The target was antibiotic biosynthesis monooxygenase.

Target sequence: MVIVAGHITVNPQQRDSYLAGCVSIVEQARQTDGCLDFAITADLLDSDRVNIFERWESQTAVESFRNSGPSEDQSSAILSASVTEYDIASTRPLTDDGTA

Starting minibinder sequence: SREIRRQARELRRLARERAPHEEIIALLRRIGRDAGLEREARRAERLIRRGGESMSWWYIFIILAQFLTDLRRKLAQ

The predicted pose of the binder on its target:
């Protein structure tokens, strides 16, 4: 299982437009075989911050994901990025899935 | 440092135009040599090559944004 997580920073005045352009990327990712979770979200506190969280069944699943990428306007909005890929050795649930 | 800034603009242009990965990697490595970011450039190259020709442009833009962040920090010293 692979997690891709971190954040980017954007011009705060362009964050809403950046996120609107991400909708098709999130839709395509969530329809890709082996995608378990995919989220791109506005940070609750920092207006220049966009959080990224992805969870994939395998490294092969991550690499099979295809997309045209952000638009030209979206590309120019990115000021910094800190995103990491994590290879997960084990997991332990902290919550039930609501079936008990 | 004018030349490095021009190279950074060119790298963004290549990504925007979806240029062949080899052109992006060649310019990335050149910037790394010129700016003293060889380790960062090699890491970015390995990540792009790991995905092969079918790697999502979503990840390529993130990888390049990380490198350009390192470059901006280096030039601010």
């Amino acid at each position: 299982m692979v997690i891709v997580a971190g954040h980017i920073t954007v011009n705060p005045q362009q964050r809403d437009s950046y996120l609107a352009g991400c909708v098709s990327i999130v839709e395509q990712a969530r329809q890709t075989d082996g995608c378990l979770d995919f989220a791109i979200t506005a940070d609750l506190l920092d207006s220049d911050r966009v959080n990224i969280f992805e969870r994939w069944e395998s490294q092969t699943a991550v690499e099979s994901f295809r997309n045209s990428g952000p638009s030209e306007d979206q590309s120019s909005a990115i000021l910094s990025a800190s995103v990491t890929e994590y290879d997960i050795a084990s997991t332990r649930p902290l919550t039930d899935d609501g079936t008990a | 440092s004018r030349e490095i800034r021009r190279q950074a603009r060119e790298l963004r242009r290549l990504a925007r135009e979806r240029a062949p990965h080899e052109e992006i990697i060649a310019l990335l490595r050149r910037i790394g040599r010129d700016a003293g970011l060889e380790r960062e450039a090699r890491r970015a190259e390995r990540l792009i090559r790991r995905g092969g020709e079918s790697m999502s442009w979503w990840y390529i833009f993130i990888i390049l944004a990380q490198f350009l962040t390192d470059l901006r920090r280096k030039l601010a010293q």

However plausible, the structures and binding effects described here were all computed rather than measured.

According to the structural model, the binder mutation S56D left binding essentially unaffected. Ser56, in the loop before helix 4, had rested against target Phe65. In a shifted pose, Asp56 made a main-chain hydrogen bond with target Arg66 and also bonded to Ser71, but binder Arg18 lost its hydrogen bonds to the target backbone at Ser68 and Pro70. Gains and losses may have cancelled, and the starting design remained the running best.

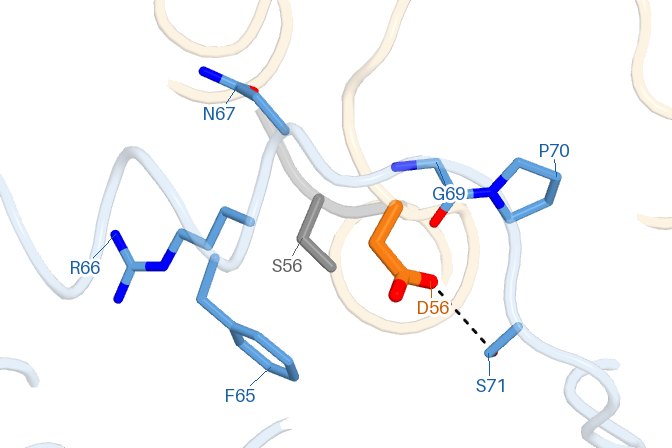
S56D is shown near target Phe65, Arg66 and Ser71, with the old side chain gray, the new one orange and target residues blue. Here and below, any dashes link polar atoms that lie close in one sampled model; some don't hold up in repeat predictions, and the text doesn't count them.

In predicted binding, the A65G mutant was about unchanged. Ala65, on helix 4, had only grazed target Ile78 and Ala81, and glycine lay just as loosely by Ser75 and Ile78. The binder shifted, gaining main-chain hydrogen bonds through its Trp57 and Trp58 while losing contacts that included the salt bridge from its Arg50 to target Glu85. The mutation was not kept.

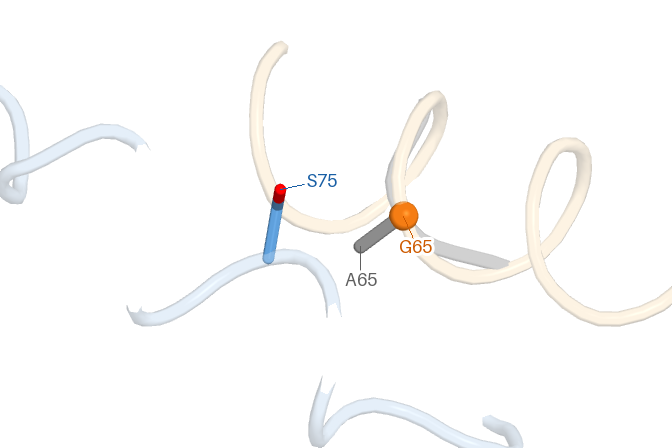
A65G is shown beside target Ser75, with the old binder laid onto the new pose.

When A65Y was assessed, the mutant was predicted to bind about as strongly as the running best. The ring packed against target Ile78, which alanine had scarcely reached, but the pose moved and the binder again lost its Arg18 hydrogen bonds and Arg50 salt bridge. Position 65 seemed to tolerate both small and large residues, and alanine stayed.

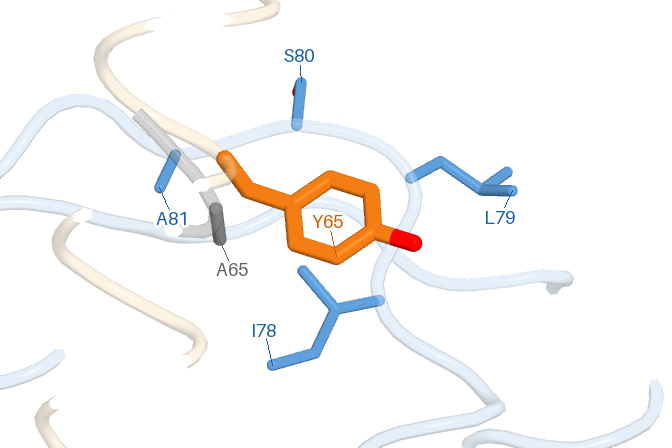
A65Y is shown with target Ile78, Leu79, Ser80 and Ala81.

The model indicated that F61V made little difference to binding. On helix 4, Phe61 had lain against target Pro70 and Ser75, whereas the shorter valine retained only Ser75. A smaller hydrophobic side chain apparently sufficed in this setting, but it was not adopted.

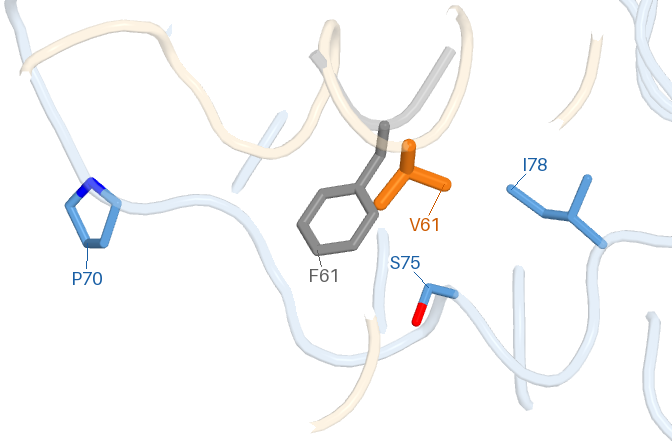
F61V is shown with target Pro70, Ser75 and Ile78.

Predicted binding of the M55Y+Q66G mutant was greatly improved, and it became the running best. The contacts did not explain the gain. In the loop, Met55 had brushed target Phe65, and Tyr55 found no stable partner. On helix 4, Gln66 had packed against target Ala81, which glycine hardly reached. Removing that side chain may have eased crowding against the target strand, although this mutant could not separate the two mutations.

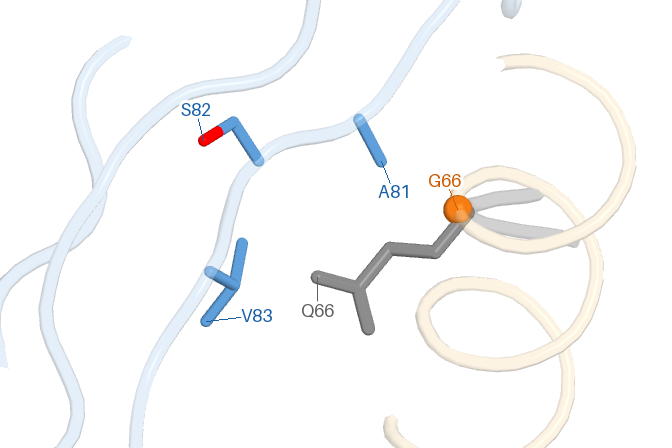
Q66G is shown opposite target Ala81, Ser82 and Val83.

On assessment, Y59A+I62P was expected to bind far less strongly than the running best, and it was discarded. Binder Tyr59 had hydrogen-bonded to target Glu54 and nestled against Val62 and Phe65, while binder Ile62 had covered target Val83. The mutant could not be placed reliably on the target. Both side chains were lost, and proline, which lacks an amide hydrogen, may also have disturbed helix 4.

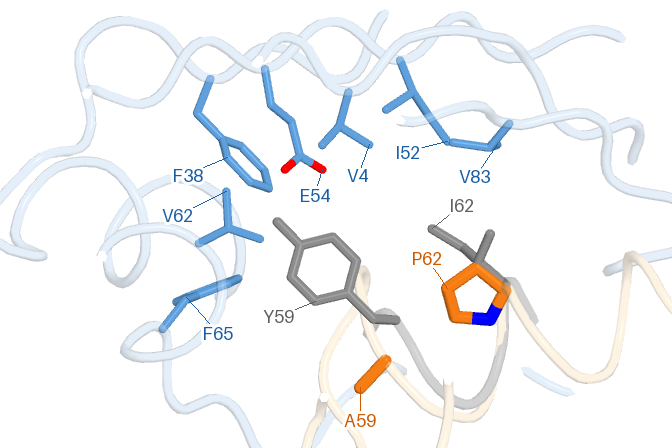
Y59A+I62P is laid onto the earlier design's pose, near target Glu54, Val62, Phe65 and Val83.

According to the model, Y59D alone sharply decreased binding and was also rejected. No dependable pose emerged. Aspartate would have put a negative charge near target Glu54 and withdrawn the ring from Val62 and Phe65, so repulsion and lost packing were both plausible causes.

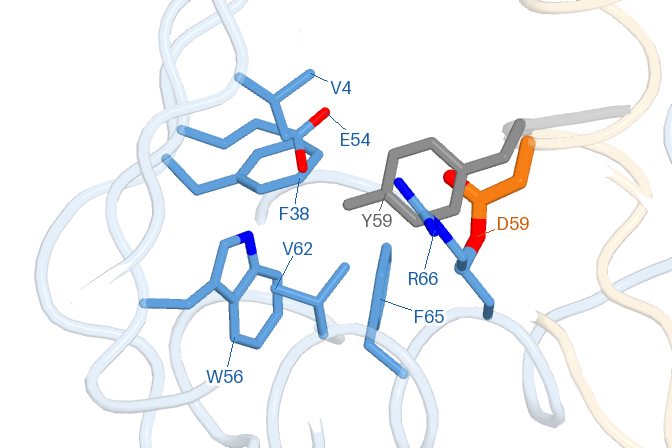
Y59D is shown with target Glu54, Val62, Phe65 and Arg66.

Computed binding was severely impaired in the S56N+G66Q mutant, which was set aside. As the pose shifted, Asn56 traded serine's contact with target Phe65 for packing and a main-chain hydrogen bond with target Arg66. The restored binder Gln66 met target Ala81 and bonded to the backbone of Val83, but binder Arg18 and Trp57 lost hydrogen bonds. The result was consistent with a preference for glycine at binder position 66, without excluding a cost from Asn56.

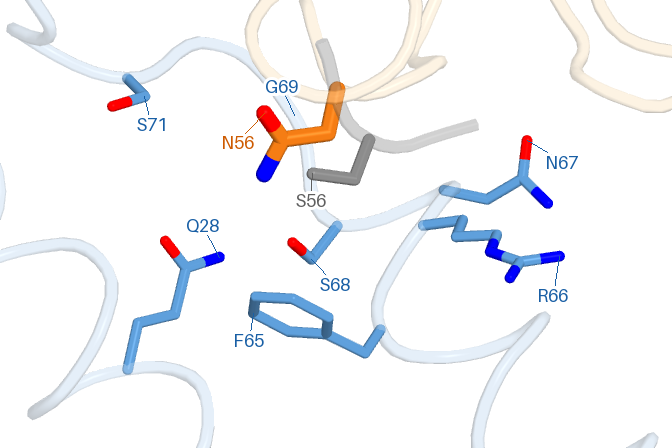
S56N is shown with target Phe65, Arg66, Asn67 and Ser71.

Assessed against the running best, S54G+S56D was predicted to bind more strongly, and both loop mutations were carried forward. Gly54 gave up serine's hydrogen bond and packing with target Arg66. Asp56 left target Phe65, lay against Arg66 and Pro70, and formed a main-chain hydrogen bond with Arg66. In the shifted pose, binder Tyr55 engaged target Glu63 and Arg66, although binder Arg18 and Trp57 lost hydrogen bonds and binder Arg50 approached the like charge of target Arg66. Since S56D had been neutral in the starting design, the gain probably depended on the flexibility of Gly54 or on the mutations already acquired.

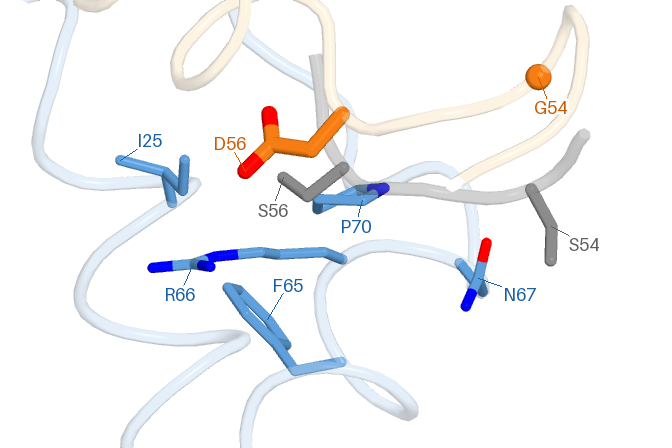
S54G+S56D is shown with target Phe65, Arg66, Asn67 and Pro70.

In the structural model, Y55V+F61H greatly weakened binding, and neither mutation was retained. Tyr55 had hydrogen-bonded to target Glu63 and lain along Arg66 and Asn67, whereas valine lost the bond and merely skimmed the other two. His61 preserved phenylalanine's contacts with target Ser75 and Ser76. The visible losses thus centred on the loop, though a penalty for the more polar ring at position 61 remained possible.

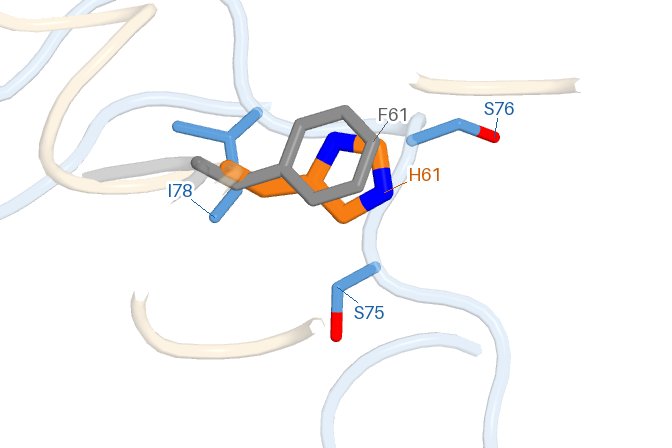
F61H is shown with target Ser75, Ser76 and Ile78.

As to predicted binding, the G66I mutant was badly impaired, so glycine stayed. Binder Gly66 had made only glancing contact with target Ala81, and with isoleucine no trustworthy complex was obtained. This single mutation suggested that helix 4 passed too close to the target strand to admit a bulky, branched side chain. A position with almost no contacts could evidently still matter.

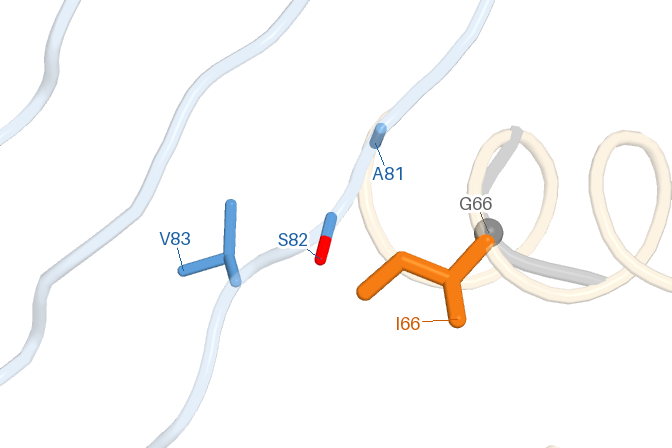
G66I is laid onto the earlier design's pose, beside target Ala81, Ser82 and Val83.

When the reversion Y55M was evaluated, it was predicted to bind far more weakly than the running best and was dropped. Methionine could not replace the hydrogen bond to target Glu63 and scarcely reached Arg66 and Asn67. Binder Asp56 also lost its packing against target Arg66 and Pro70, and renewed contacts of binder Tyr59 with target Glu54 and Phe65 did not compensate. This isolated the value of Tyr55 in the remodelled loop, where it probably supplied both a flat packing surface and a well-placed hydroxyl.

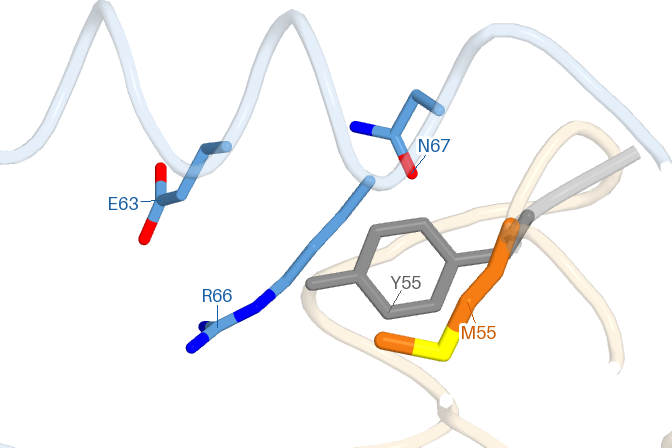
Y55M is shown with target Glu63, Arg66 and Asn67.

By the model's account, G54A+F61L decreased binding steeply and was not kept. Gly54 had sat lightly against target Arg66, Asn67 and Gly69, and Phe61 against target Ser75 and Ser76. The mutant's placement was too uncertain to reveal new contacts. The earlier tolerance of valine at position 61 cast some suspicion on Ala54, which could have restricted the loop, but that tolerance belonged to a different pose.

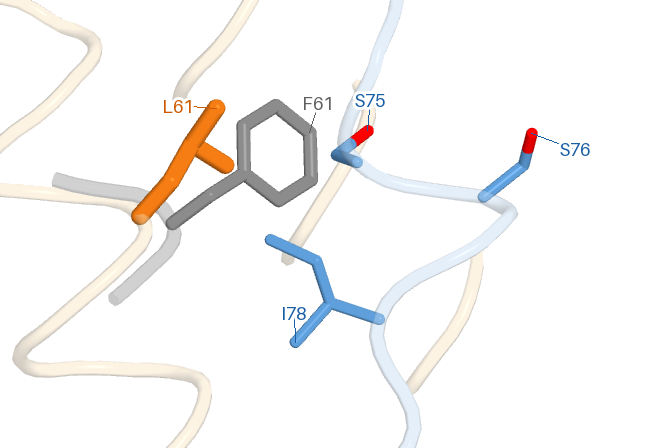
F61L is shown with target Ser75, Ser76 and Ile78.

Modelled binding was improved in the Y59F mutant, which became the running best. By this stage Tyr59 no longer hydrogen-bonded to target Glu54 and instead leaned on target Arg66. Phenylalanine kept that contact, and binder Arg12 gained a hydrogen bond to the backbone of target Ser76. Removing an unpartnered hydroxyl may have lowered the cost of shedding water while preserving the ring that the alanine and aspartate mutants had lacked.

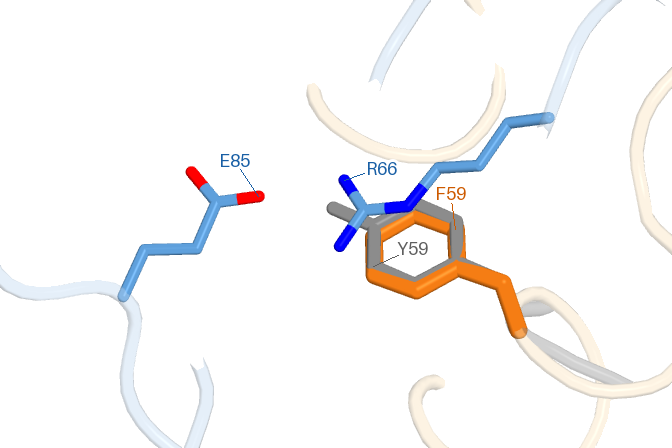
Y59F is shown with target Arg66 and Glu85.

On evaluation, R18A+Y55A was expected to bind much less strongly than the running best and was rejected. No reliable pose was found. Binder Arg18, in a loop, had by now only a marginal contact with target Glu72, whereas Tyr55 had engaged target Glu63, Arg66 and Asn67. Given the Y55M result, losing tyrosine was the likelier cause, although R18A was not tested alone.

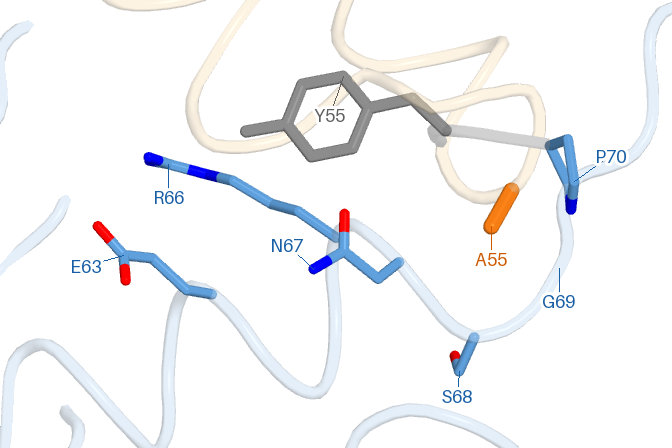
Y55A is shown with target Glu63, Arg66 and Asn67.

According to the structural model, G51Y greatly reduced binding, and glycine was retained. This loop residue had only brushed target Asn67, and the mutant gave no credible arrangement from which to read a cause. The loop may have needed a backbone conformation favored by glycine, or lacked room for a ring.

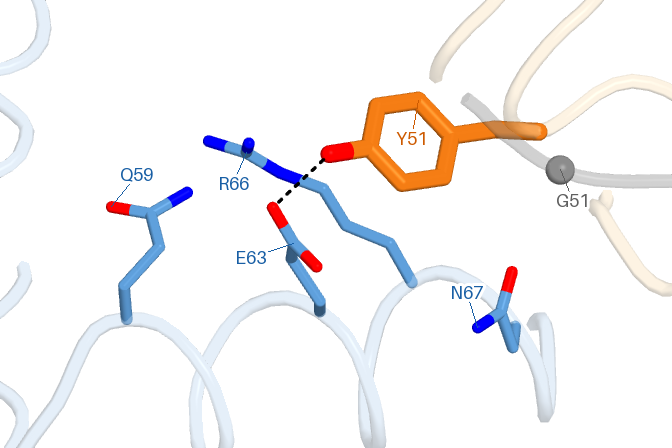
G51Y is shown with target Gln59, Glu63, Arg66 and Asn67.

In computed binding, the G54E+Y55L mutant was heavily impaired and was not adopted. Gly54 had formed a main-chain hydrogen bond with target Gly69, which glutamate replaced with only faint contacts. Leu55 still met target Arg66 but lost tyrosine's hold on Glu63 and Asn67. Binder Arg50 also lost its salt bridge to target Glu85, and a new one between binder Arg18 and target Asp73 did not make up the difference. Either mutation could have spoiled the fit of the loop.

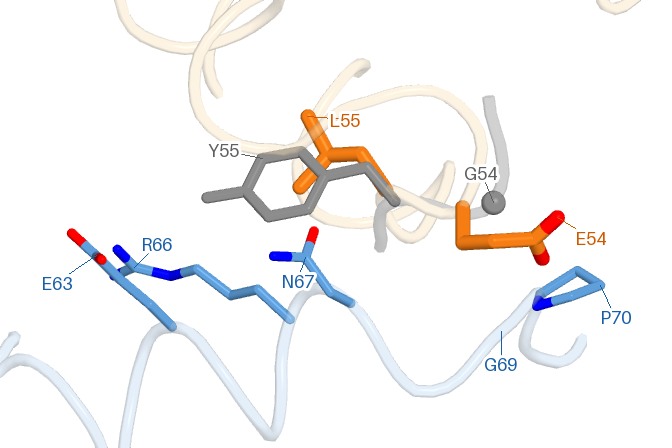
G54E+Y55L is shown with target Glu63, Arg66, Asn67 and Gly69.

When F59I+I62V was assessed, it was predicted to bind far less strongly than the running best, which stood. Phe59 had packed against target Arg66 and Ile62 against target Val83, and the mutant could not be positioned with any certainty. Both replacements on helix 4 were smaller but still nonpolar, suggesting that shape and reach mattered at one or both sites.

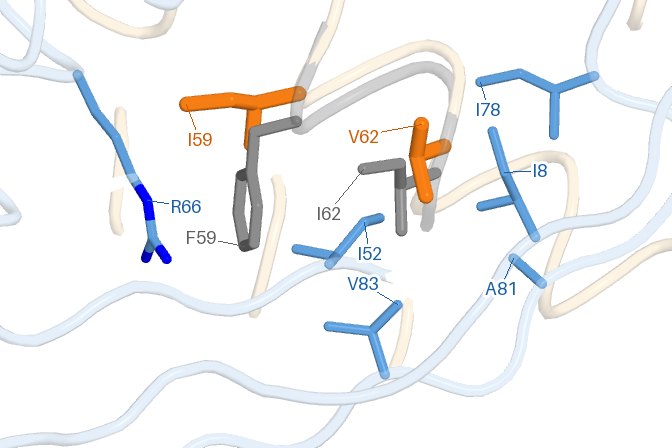
F59I+I62V is laid onto the earlier design's pose, near target Ile52, Arg66 and Val83.

The best design overall carried S54G+M55Y+S56D+Y59F+Q66G. It had a confidently modelled interface and was predicted to bind far better than the starting design.

Final sequence: SREIRRQARELRRLARERAPHEEIIALLRRIGRDAGLEREARRAERLIRRGGEGYDWWFIFIILAGFLTDLRRKLAQ

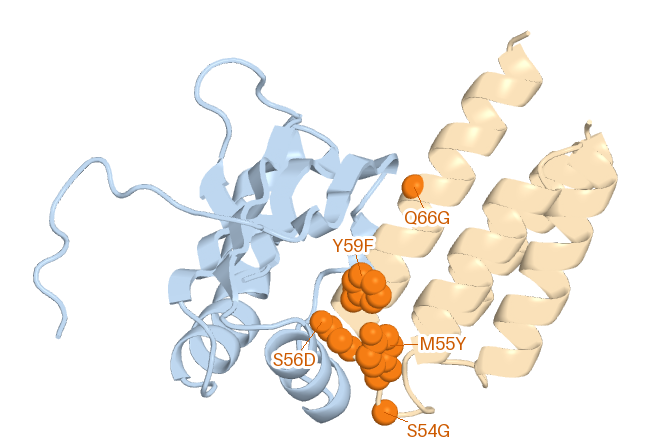
The whole final complex is shown with the target pale blue, the binder pale orange and the side chains that differ from the start as orange spheres.

The predictions favored a binder that engaged this target mainly through helix 4 and the loop before it. In the loop, the preferred combination was Gly54 and Asp56, hydrogen-bonded through their main chains to target Gly69 and Arg66 respectively, with Tyr55 bonded to target Glu63 and packed along Arg66 and Asn67. On the helix, it was a nonpolar aromatic ring at position 59 against target Arg66, isoleucine at 62 against target Val83, and glycine at 66 opposite target Ala81. Positions 61 and 65 were more permissive, at least in the starting design.

Several binder residues contributed to the modelled interface without ever being varied. Trp58 sat among target Ile25, Phe38, Ile40 and Ile52 and hydrogen-bonded to Tyr18. Binder Arg12, Thr69 and Arg72 bonded to the target backbone between Ser76 and Ala81, and binder Arg50 paired with target Glu63 and Glu85.

The predictions disfavored bulk at binder positions 51 and 66, loss of tyrosine at 55 and aspartate at 59. On the weaker evidence of paired mutations, they also argued against replacing Gly54, shrinking the side chains at 59 and 62, or putting proline into helix 4.